Scientist: The binder covers a surface of beta strands and loops, including a proline-rich stretch, on LptC, a periplasmic protein of bacterial lipopolysaccharide export.

The target sequence is: MAQERVALGLAALLSVACAKDLPPPPEGASQTMIDFTMTQTAKGSRIWTLNSPRARVTLEGAALLEKPEVKFYRKGQHASTARSRTASVRGDGKDVALVGDVVIIAPRDKTTLRTQHLNYDSKAERFRTDDSVVVERPDAVLRGRGLEADAALTDITIYRQETRIRQDPKKR

The starting nanobody is: EVQLVESGGGLVQAGGSLGLSCSASGLTYRPAIWGWYRQAPGKQREFVARIMPFNIPEYADTVKGRFTISRDNAKNTVYLQMNSLKPEDTAVYYCSSITSDGTEYWGQGTLVTVSS

Folding the sequences together gives this model.
Amino acid sequence: MAQERVALGLAALLSVACAKDLPPPPEGASQTMIDFTMTQTAKGSRIWTLNSPRARVTLEGAALLEKPEVKFYRKGQHASTARSRTASVRGDGKDVALVGDVVIIAPRDKTTLRTQHLNYDSKAERFRTDDSVVVERPDAVLRGRGLEADAALTDITIYRQETRIRQDPKKR
Amino acid sequence: EVQLVESGGGLVQAGGSLGLSCSASGLTYRPAIWGWYRQAPGKQREFVARIMPFNIPEYADTVKGRFTISRDNAKNTVYLQMNSLKPEDTAVYYCSSITSDGTEYWGQGTLVTVSS
Repeated sequence: MAQERVALGLAALLSVACAKDLPPPPEGASQTMIDFTMTQTAKGSRIWTLNSPRARVTLEGAALLEKPEVKFYRKGQHASTARSRTASVRGDGKDVALVGDVVIIAPRDKTTLRTQHLNYDSKAERFRTDDSVVVERPDAVLRGRGLEADAALTDITIYRQETRIRQDPKKR
Repeated sequence: EVQLVESGGGLVQAGGSLGLSCSASGLTYRPAIWGWYRQAPGKQREFVARIMPFNIPEYADTVKGRFTISRDNAKNTVYLQMNSLKPEDTAVYYCSSITSDGTEYWGQGTLVTVSS
């Protein structure tokens, strides 16, 4: 029993270790970083750059960011800028979640997307949300629930379009 | 005043299953990231699983396919379902949370023993 199981050595730790004898919790698994920047590249081209005045970063590289700004690039050119109250990034950098008063501005088509939370899937290169969205363009304001879009907001699908308001910028 | 409390630890035979939970109380800010870590005697603490906002999980390679993390935001609770347990999974399991303001909290730990 005892020699058969180094687990009895573990059981001896367990048998003398009750809940109040457990080792103390590990020291922090994260650090606060000031003026944090993260850049994702592929094939020598910048895909996006994320900036935050303050971030909490785990040892595995996952991060929670205050007041983030994310710039998305396509073929070396700026395609859109996203801002929100917070963001989080997976340890492998493949998912970015934007939370709270999310705004994405894509200047090429003068498109603004507003929602309360938005996921960016780096593999698919797509924004996704199930929340209410407002998409503003010079000639229209679209409201709905659920959205999928590319990083430049040139290919936008609103799953349940609720309202379309046509705008006439040359009148009124 | 903020407390994270794990439960569900215990003794289980190899090949068995065990579910852990961790509930937070006394929070001012909502949990954004939940994590599970473990520490075996004489070893460094290791990452087990994390769940990001919007239920996006991450797993250590050693537990992928056997462990599932989930969260219930209404209950301020995180779960770890552990299946196909092995003796090398024996450890004290700690939950952690990083709240939306960036503050990190830890539970006291719960012991999981996997006998062969």

How is each mutation judged?

Colleague: Its effect is inferred from a predicted interface, so structures and outcomes alike are computed, not measured. Each round is compared with the parent sequence, the best binder so far.

Scientist: Binder R50 salt-bridges target E60 and contacts target T58 and A62, while binder I33 and T99 graze target L64. Do I33L, R50Y and T99S improve or spoil binding?

Colleague: They are predicted to spoil it badly, leaving no reliable pose. Tyrosine cannot keep the salt bridge, which may contribute.

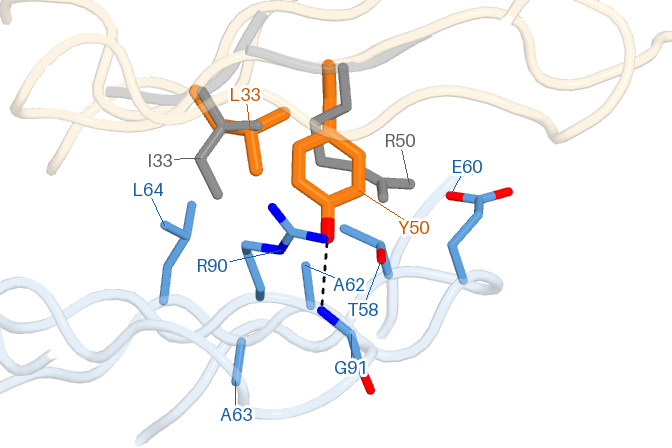
R50Y and I33L near target T58, E60 and L64, with old side chains gray, new ones orange and target residues blue. Dashes in these pictures mark polar contacts in a single prediction; a bond that most other predictions lack is treated as absent in the text.

Scientist: Binder E58 contacts target R90 and G91, and binder I98 and, faintly, G102 meet target R56. With E58H, I98L and G102A, does it hold on differently?

Colleague: Yes, its predicted hold is far weaker. No dependable pose emerges to show why.

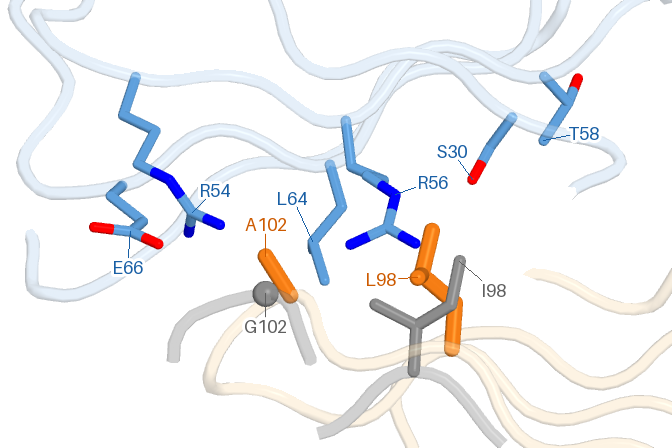
I98L and G102A near target R56 and L64.

Scientist: Binder M52 lies against target A62, S88 and R90, P57 grazes target R90, and I98 meets target R56. If M52Y, P57T and I98L are the only differences, does binding stay the same?

Colleague: No, predicted binding increases, and this becomes the parent sequence. Binder Y52 hydrogen-bonds to the target G91 backbone, as binder E58 stops doing so, while T57 and L98 keep their partners. The tyrosine plausibly helps, though it isn't isolated.

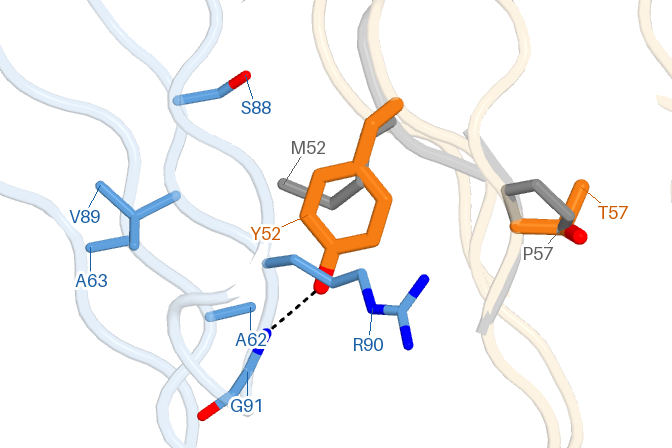
M52Y and P57T near target A62, R90 and G91.

Scientist: Binder L98 and the G102 backbone contact target R56. Binder E104 salt-bridges it and hydrogen-bonds to target A29 and S30. Do L98V, G102S and E104N destabilize the association?

Colleague: Yes, greatly, in the prediction. The binder sits differently, with S102 against target R85 and the other two disengaged. Losing the acidic charge probably removes an anchor.

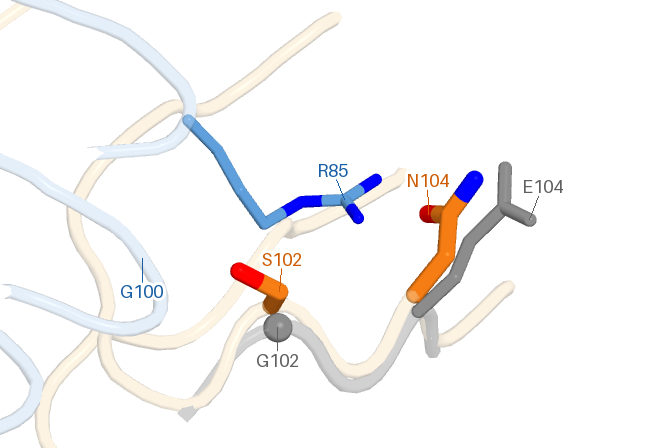
E104N and G102S near target R85 and G100, with the old binder laid onto the new pose.

Scientist: Binder A32 rests on target L64, and W34 has no lasting contact. Do A32I and W34M help or hurt binding?

Colleague: They are predicted to help, and both carry forward. Binder I32, I33 and L98 now all meet target L64, and binder R30 hydrogen-bonds to target H117. A fuller hydrophobic cluster may explain it, although M34, still out of contact, could act indirectly.

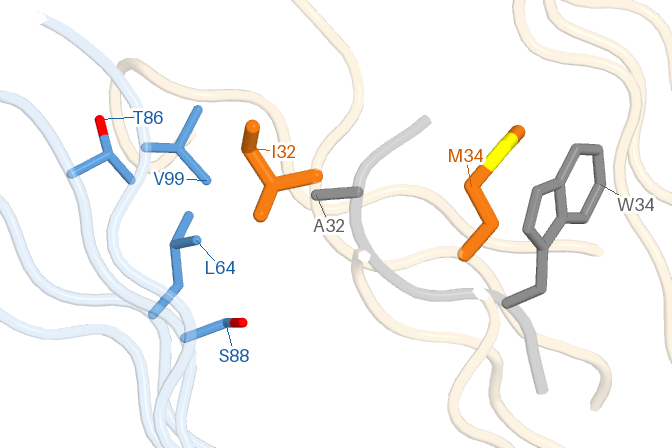
A32I and W34M near target L64, T86 and V99.

Scientist: Binder R30 has that new bond, P53 covers target A97 and V99, and the S100 backbone hydrogen-bonds to target T86. Do R30E, P53V and S100R change the grip?

Colleague: Yes, the modelled grip is much weaker. The bond to target H117 disappears, V53 keeps only target V99, and R100 approaches target R85, where like charges probably repel.

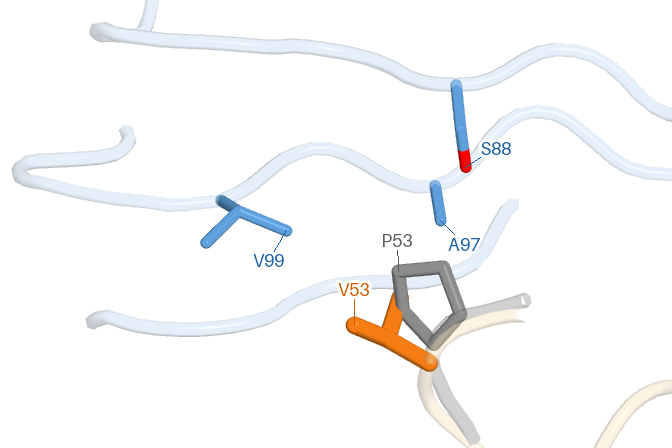
P53V near target S88, A97 and V99.

Scientist: Binder I32 touches target L64, and Y52 touches target A62, R90 and G91. Would reverting them, with I32A and Y52M, leave binding unchanged?

Colleague: No, predicted binding falls steeply, with no credible pose. That suggests at least one of these larger side chains matters.

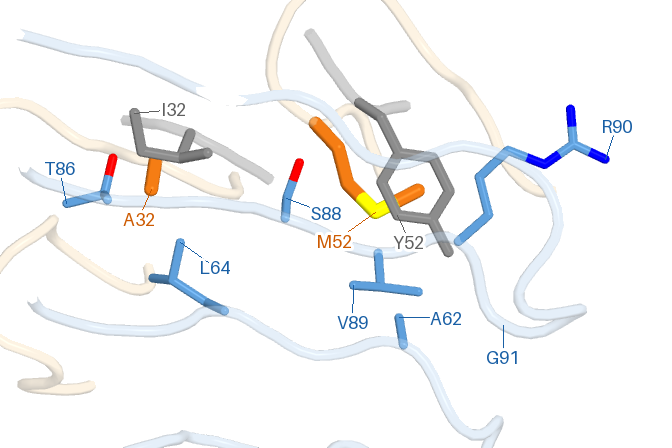
Y52M and I32A near target L64, R90 and G91.

Scientist: Binder I33 sits against target L64 and S88, and S100 bonds to target T86. Do I33Y and S100Q make the complex less stable?

Colleague: Yes, it is predicted to be far less stable, and its pose is uncertain. An aromatic ring may be too bulky at binder position 33.

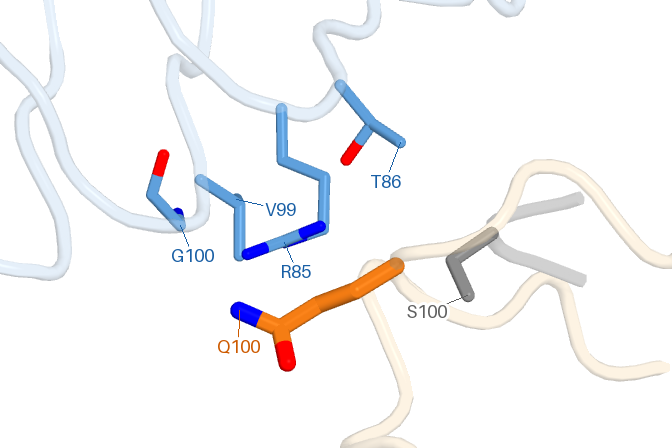
S100Q near target R85 and T86.

Scientist: Binder R50 pairs with target E60, and binder E104 with target R56. Do R50A and E104R strengthen or weaken binding?

Colleague: Computed binding weakens sharply. In a different pose, binder A50 is disengaged and R104 only brushes the target around D21. Losing both salt bridges is the likely cause.

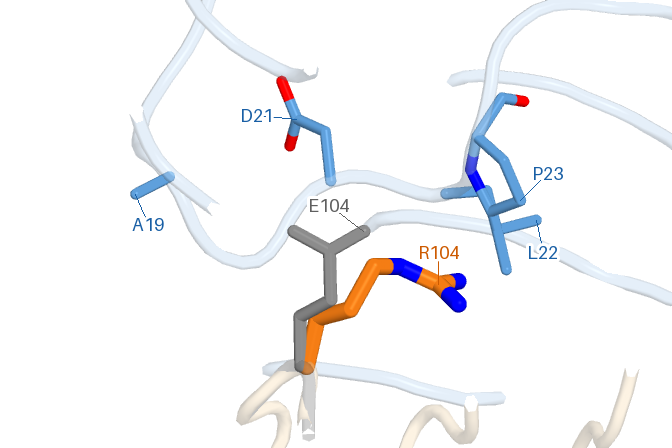
E104R near target A19, D21, L22 and P23, with the old binder laid onto the new pose.

Scientist: Binder F54 covers target A97, H117, L118 and N119, with binder I32 on target L64 and S100 at target T86. Does the hold change with I32L, F54R and S100T?

Colleague: Yes, much of the predicted hold goes, and no pose is trustworthy. Charged arginine may replace the ring's packing poorly.

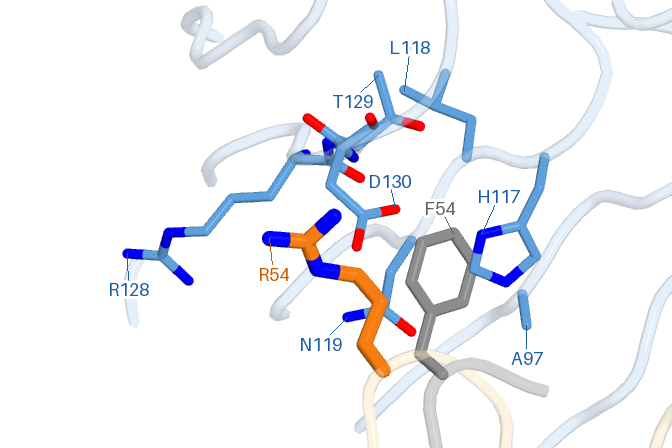
F54R near target A97, H117, L118 and N119.

Scientist: Binder I33 contacts target L64 and S88, and the G102 backbone bonds to target R56. With only I33G and G102L, is binding the same?

Colleague: No, it is expected to drop greatly. The binder repositions, with G33 out of contact and L102 against target K20, D21 and R85. Glycine removes packing, and leucine may not fit the original loop shape.

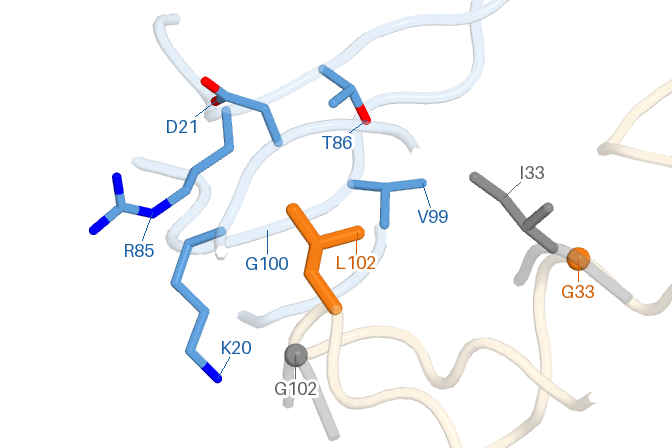
G102L and I33G near target K20, D21 and R85, with the old binder laid onto the new pose.

Scientist: Binder R50, Y52 and S100 bond to target E60, G91 and T86, respectively. Do R50S, Y52L and S100L loosen the association?

Colleague: Yes, predicted stability falls, though less drastically. Binder S50 hydrogen-bonds to target E60, L52 meets target S88 and V89, and L100 meets target R85 and T86. These contacts, and a salt bridge from binder E58 to target R90, may partly offset the lost bonds.

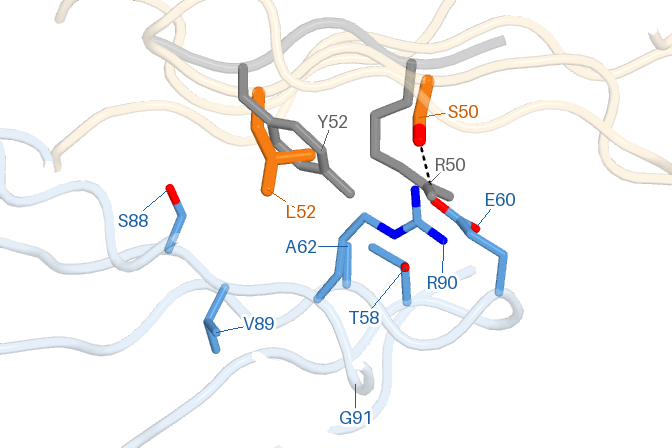
Y52L and R50S near target E60, S88 and V89.

Scientist: Binder I32 touches target L64, M34 has no stable partner, and Y52 reaches target G91. Are I32V, M34W and Y52L better or worse for binding?

Colleague: Much worse, by prediction. Binder V32 retains target L64, but hydrogen bonds to target G91, H117 and T86 vanish, which probably explains the decline.

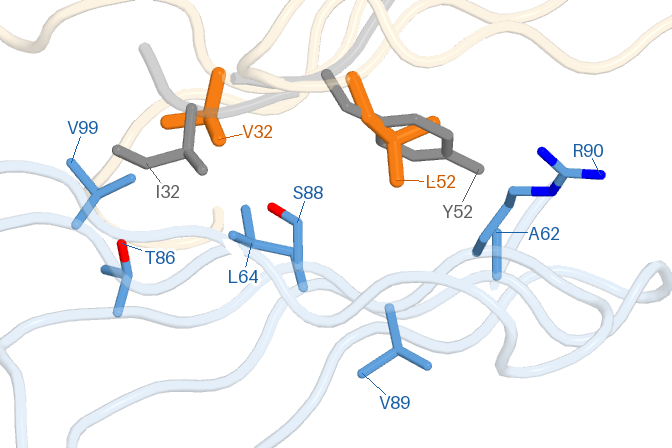
Y52L and I32V near target L64, S88 and R90.

Scientist: Binder R50, Y52 and G102 engage target E60, G91 and R56, respectively. With R50E, Y52D and G102R, does it grip differently?

Colleague: Yes, the computed grip is far poorer, without a settled pose. Binder E50 would presumably repel target E60.

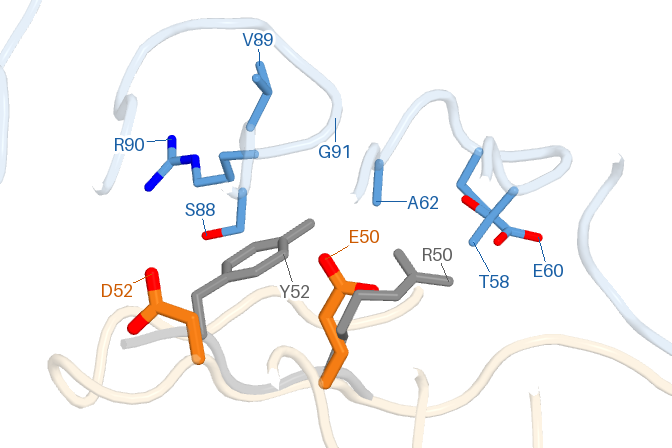
Y52D and R50E near target E60, R90 and G91, with the variant laid onto the earlier design's pose.

Scientist: Binder Y52 bonds to target G91, and S100 to target T86. Would Y52M and S100R alone preserve binding?

Colleague: No, predicted binding decreases a great deal. Binder M52 still touches target R90, but both bonds go, and R100 nears target R85. Lost bonding and repulsion could each contribute.

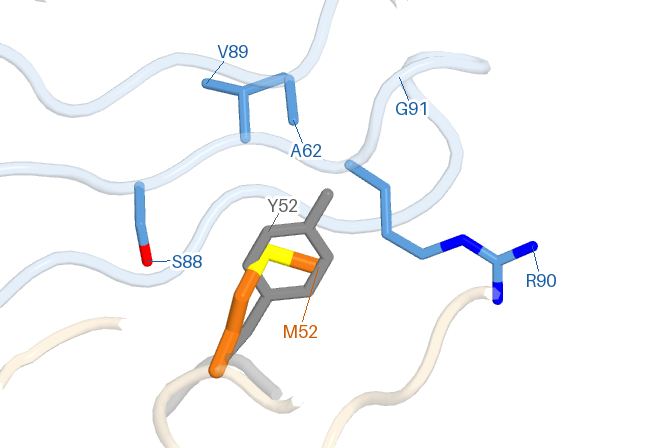
Y52M near target A62, R90 and G91.

Scientist: Binder I33 nestles against target L64 and S88, with S100 at target T86. Do I33F and S100L reduce the complex's stability?

Colleague: Yes, severely, in the model, which offers no convincing pose. This again suggests a ring crowds binder position 33, though position 100 changes both times.

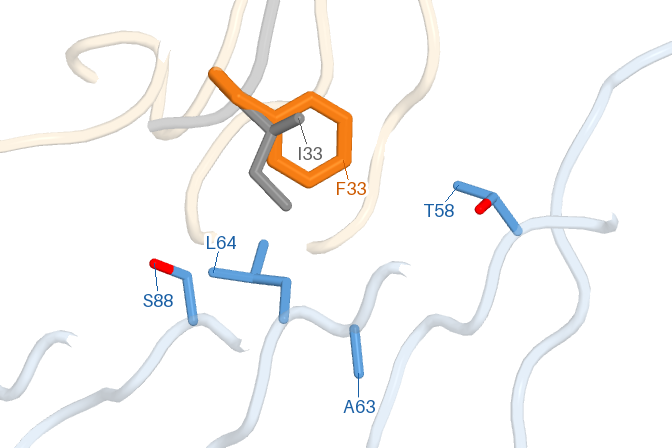
I33F near target A63, L64 and S88.

Scientist: Binder P53 rests on target A97 and V99, and I56 on target R90 and D95. Do P53A and I56P improve or impair binding?

Colleague: They are predicted to impair it heavily. Binder A53 loses steady contact and P56 only skims its partners, so reduced packing seems responsible.

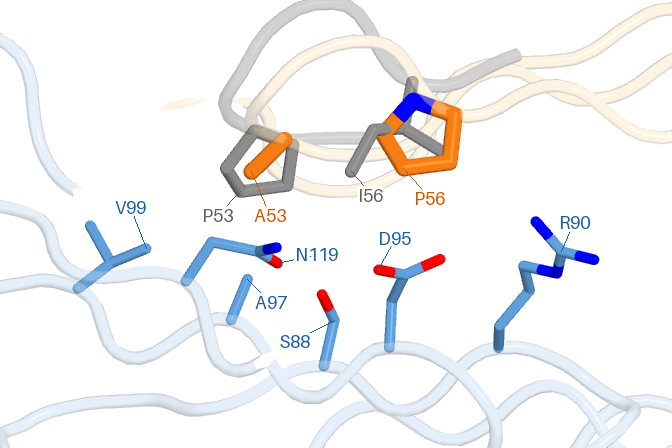
I56P and P53A near target R90, D95, A97 and V99.

Scientist: Binder R30 and S100 bond to target H117 and T86, and binder T99 grazes target L64. Do R30K, T99R and S100D alter the hold?

Colleague: Yes, the expected hold is much looser. The pose shifts, binder K30 and R99 lack steady partners, and D100 merely brushes target R85. The missing hydrogen bonds may be why.

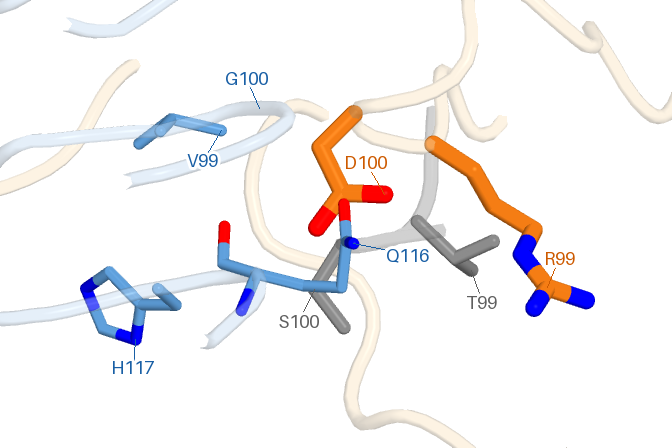
S100D and T99R near target V99 and H117, with the old binder laid onto the new pose.

Scientist: Which design is best overall?

Colleague: The one carrying A32I, W34M, M52Y, P57T and I98L. Its interface is confidently modelled, and its predicted binding is far better than the starting nanobody's.

Its sequence is: EVQLVESGGGLVQAGGSLGLSCSASGLTYRPIIMGWYRQAPGKQREFVARIYPFNITEYADTVKGRFTISRDNAKNTVYLQMNSLKPEDTAVYYCSSLTSDGTEYWGQGTLVTVSS

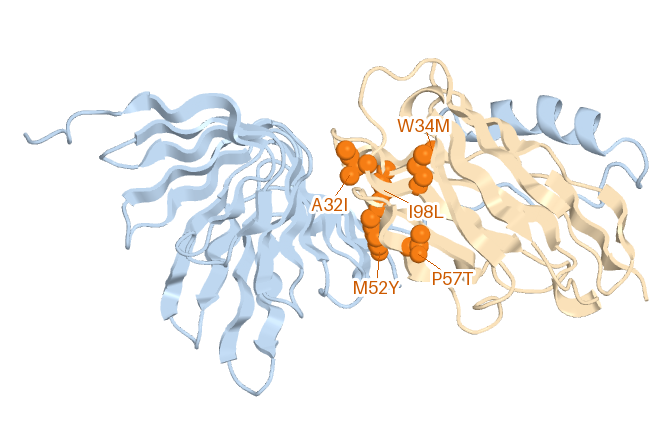
The final complex, with the target pale blue, the binder pale orange and side chains that differ from the start as orange spheres.

Scientist: So what does this target want from a binder?

Colleague: The predictions favor aliphatic side chains at binder positions 32, 33 and 98 around target L64, and tyrosine at binder position 52, whose ring packs while its hydroxyl can reach the target G91 backbone. They favor complementary charges, with binder R50 facing target E60 and binder E104 facing target R56.

Binder P53, F54 and I56 supply nonpolar packing, R30 a hydrogen bond, and the small S100 and G102 backbone bonds. Binder framework residues Y37, R45, Y94 and W106 cover the target's proline-rich loop, though no round varies them.

The predictions disfavor removing or reversing the paired charges, rings or glycine at binder position 33, replacing binder Y52, and arginine beside target R85. Since every round combines mutations, each single-position preference remains an inference.